# Substitutions in a minibinder against SsgA

SsgA is a sporulation and cell division protein from Streptomyces. The site considered here spans helices and strands, with hydrophobic side chains lying among charged, mostly acidic ones.

Target sequence: MVISSEPVSWRLVVPDDRVVLFSGDLCYRSTDPYAVRITFRVDDDTLDWVFARTLLIGGLLEPVGAGDVEISPSRHNGVDTVQITLKAHHVYAVLEAPARMIAAFLKRTCRAVPLGTEHRHLDLDQLACRLVQDLG

Starting binder, 91 residues: MSREEVKKRFEELYERIIEALEKGASKEEILEALREYFSYAEQEGEEGDEYIGELISKLMELRLQSQNGKYSKEEFLKILAEKIEEVIKNL

The two are predicted to dock like this:
């Protein structure tokens, strides 16, 4: 089962207070039940980020972090948002999206694969494929 | 087996997975290493389920920290910021 969000307008927060928007999708696959993928469209390229579903769920409620990723609830122009900070060495980016869209997506994933049941949906062949794709 | 021996066995099986990933092994080699870990975990019942959860958490950290493709994470972030900024400037 594949669950995709509606196209999400992500706001890239930059140090000089400029507003930069780009389109991205959240994707969840029940055969890779622990992972969420964000696919960004930049020019004619697509770029992917993979992170734990539980990290994104936790970040809706309170600031959380794991290695190169920090996720926290935030607020922008009176609207509840989620901020994702991505780090690599001395470079970072802060991405922000409406919290209700993120929560709606996660709710759909939890209806398909409830938390704590992920192991029942895990496909080792698909896990090996994803490890080669993401790390290889 | 004692709890310490079980823990050591899981550590050995984990290291086989990591070594295969580090040397760029084929999908089939990665799958075989995963199957050995999961097969042993199945033998250990509820304790084995905890080790499966630990493996998945560690693998997710590795997947998040790596973005294989034409750009490193740092290059990716720099290019993303520059390209989007250029689009905004052309309004």
């Amino acid at each position: 089962m594949v669950i995709s969000s509606e196209p999400v307008s992500w706001r890239l927060v930059v140090p000089d207070d400029r507003v930069v928007l780009f389109s991205g999708d959240l994707c969840y696959r029940s055969t890779d039940p622990y992972a969420v993928r964000i696919t960004f469209r930049v020019d004619d390229d697509t770029l992917d980020w993979v992170f734990a579903r539980t990290l994104l769920i936790g970040g809706l409620l309170e600031p959380v972090g794991a290695g190169d990723v920090e996720i926290s609830p935030s607020r922008h122009n009176g609207v509840d948002t989620v901020q994702i900070t991505l780090k690599a060495h001395h470079v970072y980016a802060v991405l922000e999206a409406p919290a209700r869209m993120i929560a709606a997506f996660l709710k759909r994933t939890c209806r398909a694969v409830p938390l704590g049941t992920e192991h029942r949906h895990l496909d080792l062949d698909q896990l090996a494929c994803r490890l080669v794709q993401d790390l290889g | 087996m004692s709890r310490e021996e079980v823990k050591k066995r899981f550590e050995e099986l984990y290291e086989r997975i990591i070594e295969a990933l580090e040397k760029g092994a084929s999908k089939e080699e990665i799958l075989e290493a995963l199957r050995e870990y999961f097969s042993y975990a199945e033998q250990e019942g509820e304790e084995g389920d905890e080790y499966i959860g630990e493996l998945i958490s560690k693998l997710m950290e590795l997947r998040l920290q790596s973005q294989n493709g034409k750009y490193s994470k740092e290059e990716f972030l720099k290019i993303l910021a520059e390209k989007i900024e250029e689009v905004i400037k052309n309004l």

All structures and outcomes below are computed predictions, and none has been checked by experiment. Each trial alters the template, meaning the best design so far, and is compared with it. Residues belong to the binder unless assigned to the target.

## Lys60 and Asn65

What's the verdict on methionine 60 to lysine with glutamine 65 to asparagine? Unfavourable, with weaker predicted binding. Met60, in helix 3, rests against target Tyr34, Ala35 and Ala52, whereas lysine only grazes the surface. Position 65 has little contact either way, so lost hydrophobic packing at 60 is the likelier cause.

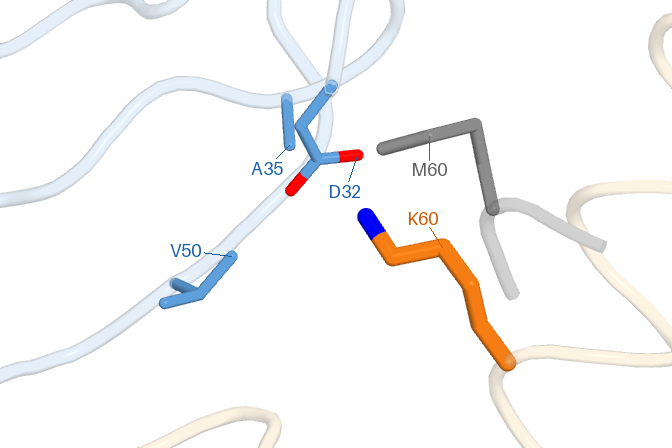
Methionine 60 (gray, old binder overlaid on the new pose) to lysine (orange), with target Asp32, Ala35 and Val50 (blue). Throughout, dashed lines are the polar contacts of just the one model drawn; only those that persist from model to model count as bonds in the text.

## Arg56 and Phe80

If the binder carried isoleucine 56 to arginine and leucine 80 to phenylalanine, would it bind more strongly? No, binding is predicted to weaken greatly. Ile56 meets target Tyr34, and Leu80, in helix 4, meets target Phe22. The variant cannot be placed reliably, so its contacts offer no explanation.

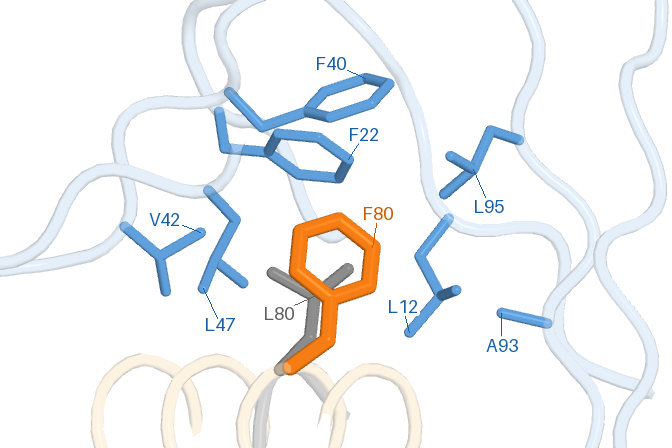
Leucine 80 to phenylalanine, near target Leu12, Phe22 and Phe40.

## Phe21, Asp68, Ala77 and Ser88

Do leucine 21 to phenylalanine, asparagine 68 to aspartate, leucine 77 to alanine and isoleucine 88 to serine make the binder stick better? No, predicted binding is far worse, with no dependable pose. Leu77 nestles among target strand residues including Trp49, Leu86 and Val91. Alanine would plausibly leave a hollow there, although the other substitutions also alter contact positions.

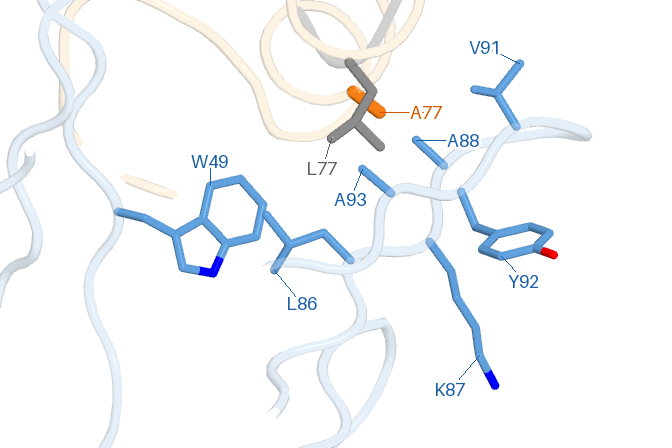
Leucine 77 to alanine, near target Trp49, Leu86 and Val91.

## Asp68 and Gly81

Do asparagine 68 to aspartate and alanine 81 to glycine impair binding? Yes, in the prediction they do. Loop residue 68 still touches target Asp134 but now shares its negative charge. Repulsion may be responsible, or glycine may loosen helix 4.

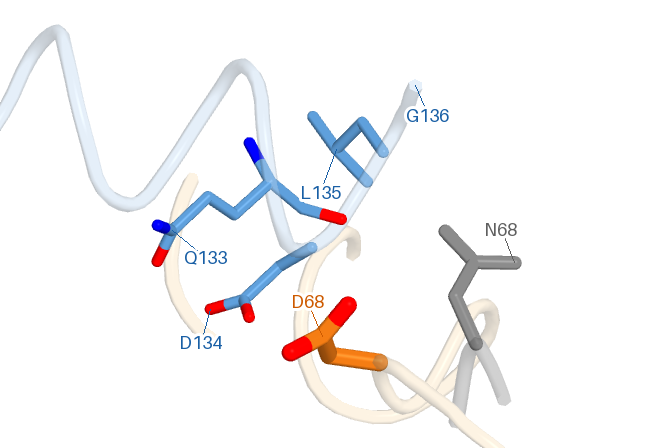
Asparagine 68 to aspartate, near target Asp134 and Leu135.

## Gln63 and Gln84

Is the variant with arginine 63 to glutamine and isoleucine 84 to glutamine stronger than the template? No, it is modelled as weaker. Arg63's salt bridges to target Asp32 and Asp134 give way to a hydrogen bond with the latter. Residue 84 leaves target Leu12 and Val20 for Val14. Either loss could matter.

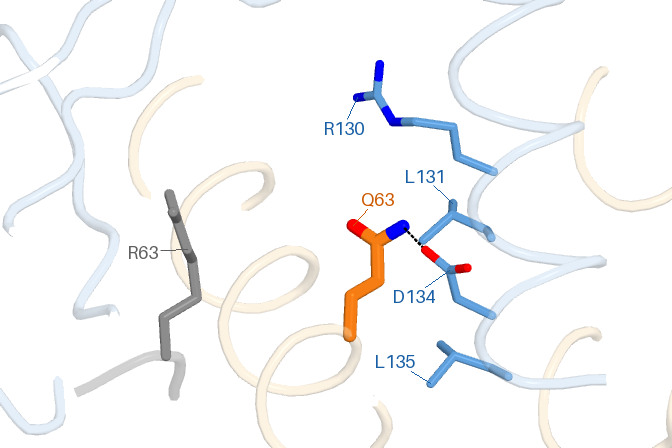
Arginine 63 to glutamine, overlaid near target Leu131, Asp134 and Leu135.

## Tyr70 and Met88

What's the likely effect of lysine 70 to tyrosine and isoleucine 88 to methionine? A predicted loss in binding. Tyrosine gives up Lys70's salt bridge to target Asp45, and methionine only brushes target Val20, where isoleucine sits snugly. Both may contribute.

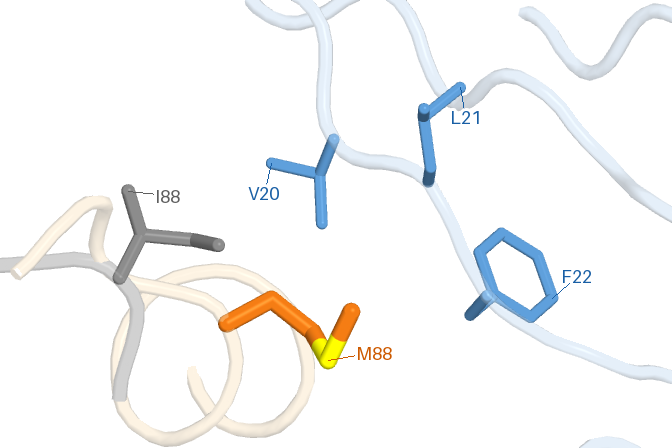
Isoleucine 88 to methionine, overlaid near target Val20, Leu21 and Phe22.

## Ala35, Phe59, Phe60 and Pro89

What's the verdict on arginine 35 to alanine, leucine 59 to phenylalanine, methionine 60 to phenylalanine and lysine 89 to proline? Very unfavourable, with much weaker predicted binding. Leu59 touches target Leu131, and Met60 lies against target Tyr34. Adjacent rings might crowd this region, and proline might distort the binder's strand, but without a reliable pose these remain guesses.

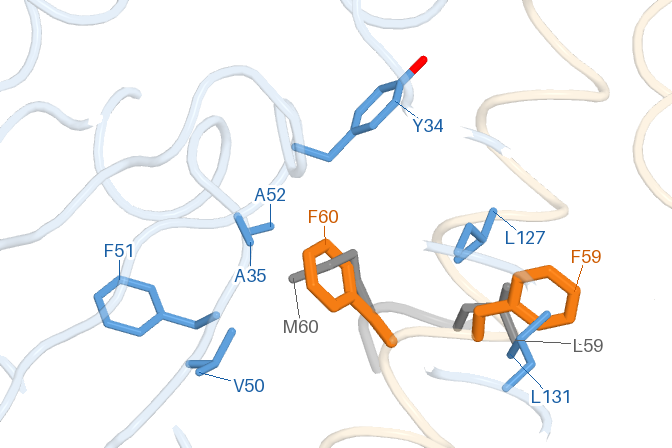
Methionine 60 and leucine 59 to phenylalanine, near target Tyr34, Ala52 and Leu131.

## Met66, Tyr76, Thr84 and Gln89

Would serine 66 to methionine, phenylalanine 76 to tyrosine, isoleucine 84 to threonine and lysine 89 to glutamine strengthen binding? No, it is expected to stay about the same. Tyr76 preserves the ring's contacts with target Leu47 and Trp49. Residue 66 releases target Leu135 and residue 84 moves to target Val14, at no evident net cost.

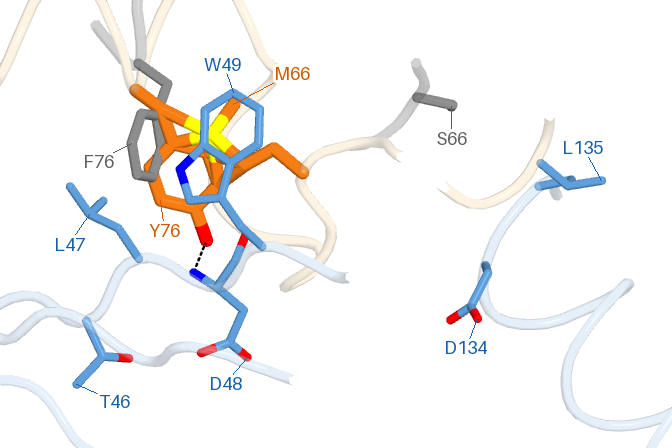
Phenylalanine 76 to tyrosine and serine 66 to methionine, with target Leu47, Trp49 and Leu135.

## Phe21, Ser35, Arg64 and Leu67

Do leucine 21 to phenylalanine, arginine 35 to serine, leucine 64 to arginine and glutamine 67 to leucine make the binder stick better? No, they worsen predicted binding. Arginine abandons Leu64's hydrophobic contacts with target Phe51 and Val69. That may outweigh Phe21's added contact with target Leu131.

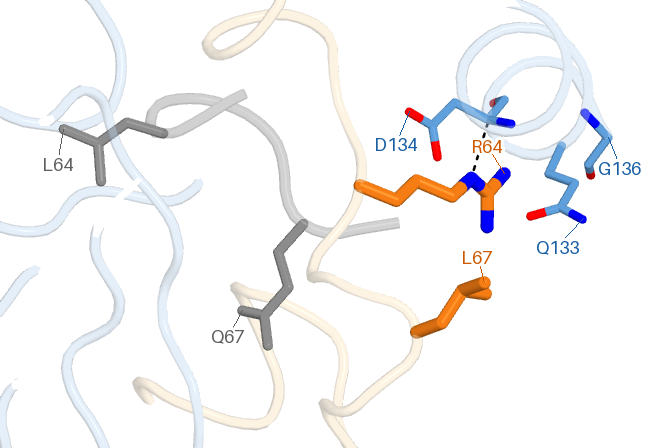
Leucine 64 to arginine and glutamine 67 to leucine, overlaid near target Gln133 and Asp134.

## Ile50, Arg56, Leu81 and Glu84

Do glutamate 50 to isoleucine, isoleucine 56 to arginine, alanine 81 to leucine and isoleucine 84 to glutamate impair binding? No, predicted binding improves greatly, and this variant becomes the template.

Arg56 and Glu84 trade hydrophobic contacts for salt bridges with target Asp32 and Arg18, respectively. Ile50 gains a contact with target Thr54, and Leu81 skims target Val91 and Tyr92. The binder also shifts, bringing Leu21 and Leu34 onto target Leu131 and moving Met60 off its former partners. Charge pairing plausibly helps, but no substitution is isolated. Arg56 also appears in the much poorer pair with Phe80, so it does not guarantee a gain.

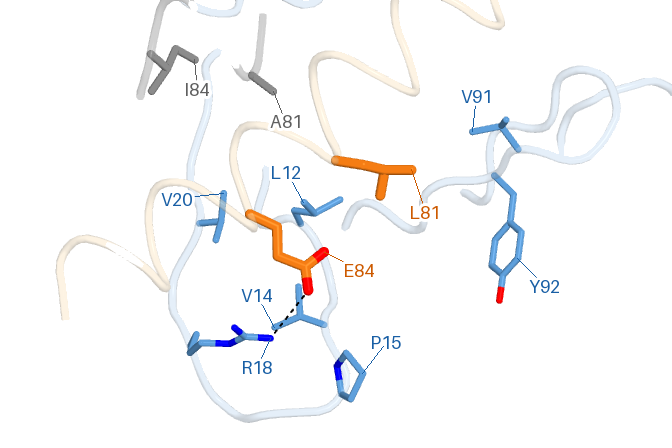
Isoleucine 84 to glutamate and alanine 81 to leucine, overlaid near target Val14, Arg18 and Val91.

## Tyr38 and Phe89

Is the variant with phenylalanine 38 to tyrosine and lysine 89 to phenylalanine stronger than the template? Yes, it is predicted to be stronger, and both substitutions carry forward. Tyr38, in helix 2, keeps the same target partners, Tyr34, Leu122 and Leu124, while residue 89 remains without a lasting one. Elsewhere, Glu46 gains a hydrogen bond to target Thr54 and Lys70 a salt bridge to target Asp45, but Lys83 loses its bridge to target Asp43. The contacts do not clearly explain the gain.

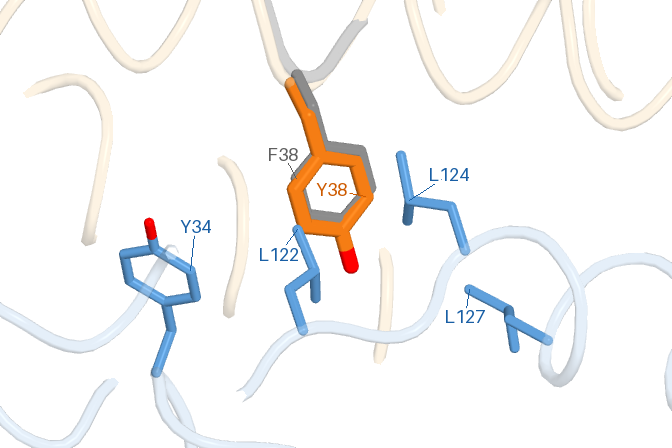
Phenylalanine 38 to tyrosine, near target Tyr34, Leu122 and Leu124.

## Gln44 and Met76

What's the likely effect of glutamate 44 to glutamine and phenylalanine 76 to methionine? No real change is predicted, so the template stays. Methionine covers target Phe40, Val42 and Leu47 as phenylalanine now does, suggesting that hydrophobic bulk suffices without a ring. Residue 44 stays out of contact.

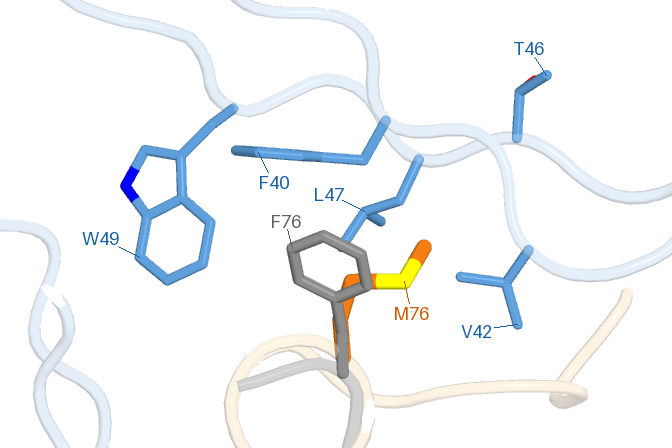
Phenylalanine 76 to methionine, near target Phe40, Val42 and Leu47.

## Phe80 and Ala85

What's the verdict on leucine 80 to phenylalanine and glutamate 85 to alanine? Neutral, with predicted binding essentially unchanged. Phe80 keeps target Phe22 and exchanges target Leu12 for Phe40 and Val42, while Ala85's backbone hydrogen-bonds to target Arg18. Contacts lost by Tyr71 and Leu77 may offset these gains.

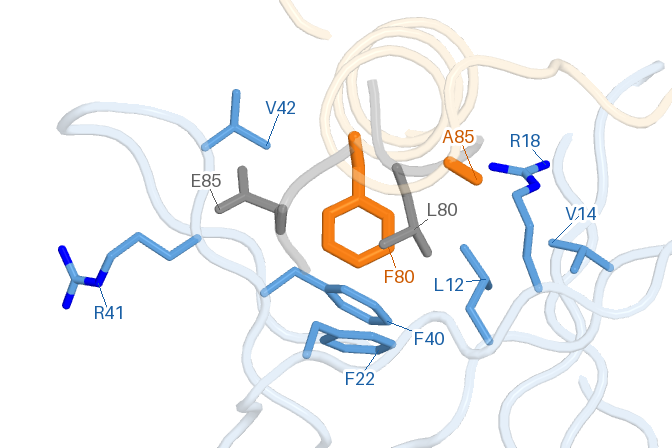
Leucine 80 to phenylalanine and glutamate 85 to alanine, with target Arg18, Phe22 and Phe40.

## Ile6 and Gly68

If the binder carried valine 6 to isoleucine and asparagine 68 to glycine, would it bind more strongly? No, modelled binding stays about the same. Neither position holds a steady contact in this template or the variant, which probably explains the tolerance.

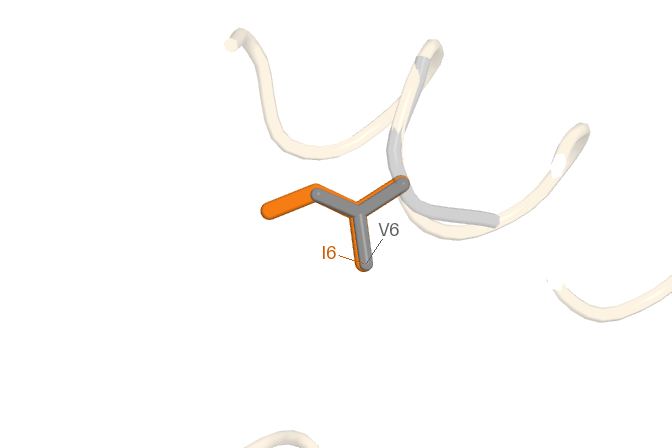
Valine 6 to isoleucine, with no target residue near enough to draw.

## Ile6 and Ile54

Do valine 6 to isoleucine and glutamate 54 to isoleucine make the binder stick better? No, computed binding stays roughly where it is. Residue 54 merely swaps target Ala66 for Gly67, which presumably offers isoleucine little surface to bury.

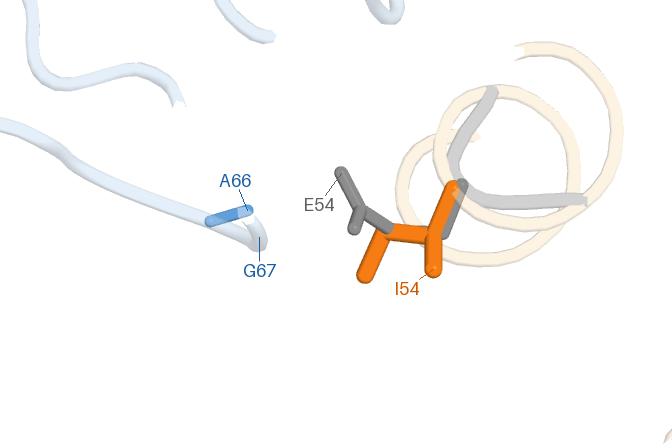
Glutamate 54 to isoleucine, near target Ala66 and Gly67.

## Glu34, Leu52, Asn57 and Phe59

Do leucine 34 to glutamate, isoleucine 52 to leucine, serine 57 to asparagine and leucine 59 to phenylalanine impair binding? Yes, predicted binding falls sharply, and no trustworthy pose emerges. Leu34 lies against target Leu127, Ala128 and Leu131, where burying a charge would probably be costly. Ser57's hydrogen bond to the backbone of target Val50 is also at risk, and Phe59 again accompanies a large loss.

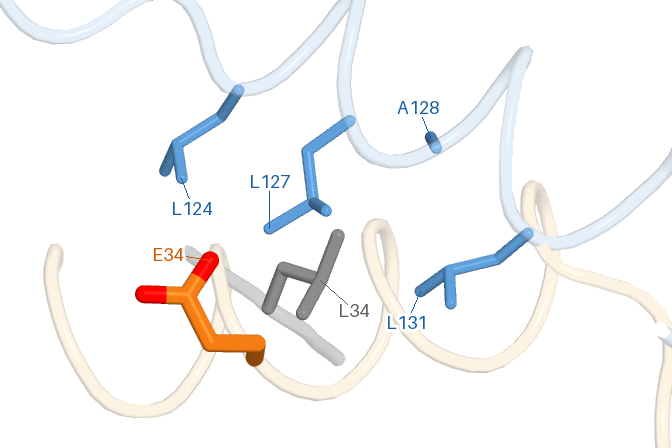
Leucine 34 to glutamate, laid onto the earlier pose near target Leu127, Ala128 and Leu131.

## Ser53, Asp74, Tyr81 and Asp89

Do glycine 53 to serine, glutamate 74 to aspartate, leucine 81 to tyrosine and phenylalanine 89 to aspartate give a stronger binder than the template? No, it is predicted to be far weaker. Ser53 adds hydrogen bonds to the target backbone at Tyr34 and Ala52, but Tyr38 loses target Tyr34 and Glu46 loses target Thr54. A side chain at 53 may wedge these surfaces apart. Alternatively, the cost may come from residue 81 leaving target Leu12 and Ala93, or the shorter Asp74 scarcely reaching target His89.

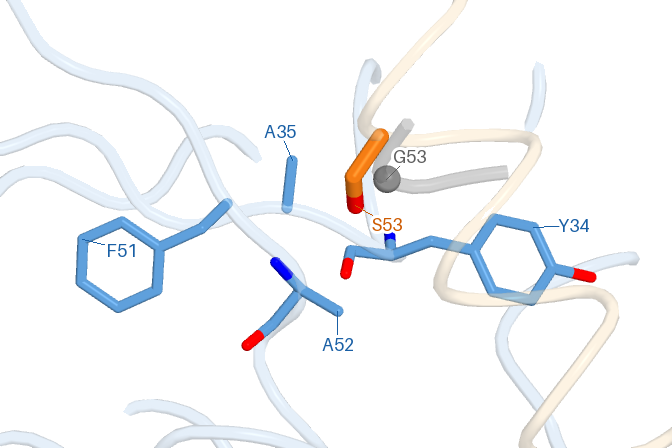
Glycine 53 to serine, near target Tyr34, Phe51 and Ala52.

## Ile6, Glu49, Gly86 and Val88

What's the likely effect of valine 6 to isoleucine, aspartate 49 to glutamate, glutamate 86 to glycine and isoleucine 88 to valine? No real change in predicted binding. Either acid at 49 touches target Tyr34 and sits near the like-charged target Glu118. Residue 88 loses its contact with target Leu21, which appears dispensable here.

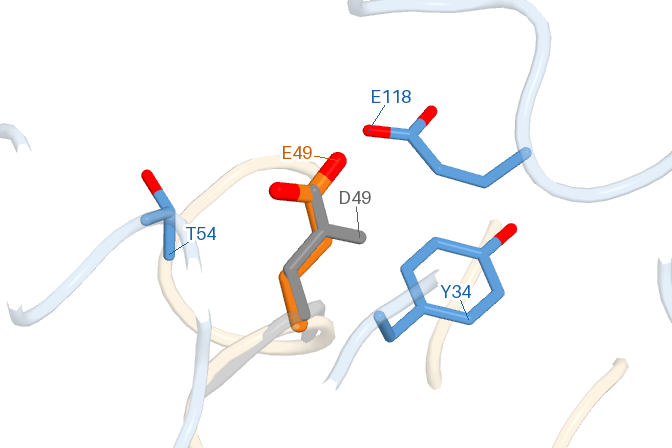
Aspartate 49 to glutamate, near target Tyr34, Thr54 and Glu118.

## Val38, Ala53, Glu56 and Leu89

What's the verdict on tyrosine 38 to valine, glycine 53 to alanine, arginine 56 to glutamate and phenylalanine 89 to leucine? Unfavourable, with weaker modelled binding. Glu56 replaces the salt bridge to target Asp32 with a like-charge pairing, and Val38 no longer reaches target Tyr34. Both plausibly hurt, although Ala53 gains contacts with target Tyr34, Ala35 and Ala52.

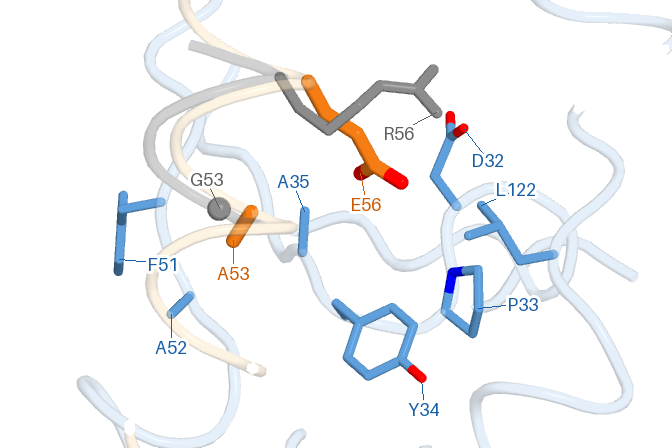
Arginine 56 to glutamate and glycine 53 to alanine, near target Asp32, Tyr34 and Ala52.

## What SsgA wants from a binder

The best design carries Tyr38, Ile50, Arg56, Leu81, Glu84 and Phe89. It is predicted to bind far better than the start, with a confidently modelled interface.

Final sequence: MSREEVKKRFEELYERIIEALEKGASKEEILEALREYYSYAEQEGEEGDIYIGELRSKLMELRLQSQNGKYSKEEFLKILLEKEEEVIFNL

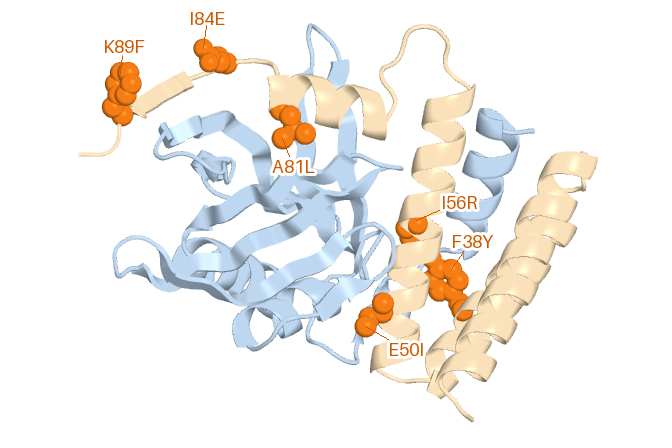
The final complex, with the target pale blue, the binder pale orange and side chains that differ from the start as orange spheres.

The predictions favour hydrophobic side chains over two regions. Leu21, Leu31, Leu34, Leu59 and Leu62 cover the target helix from Leu124 to Leu135. Leu64, Phe76, Leu77, Leu80 and Leu81 cover the target's strands, with other bulky side chains tolerated at 76 and, on the later template, phenylalanine at 80.

Between these regions, the favoured design has an aromatic ring at 38 against target Tyr34, glycine at 53 and arginine at 56 facing target Asp32. Lys27, Lys70 and Lys73 pair with target Asp125, Asp45 and Asp68, respectively.

The predictions argue against charges at 34, 60 and 64, acids facing target Asp32 or Asp134, phenylalanine at 59, and shrinking Leu77 or enlarging Gly53. Because every trial combines substitutions, each of these preferences remains an inference.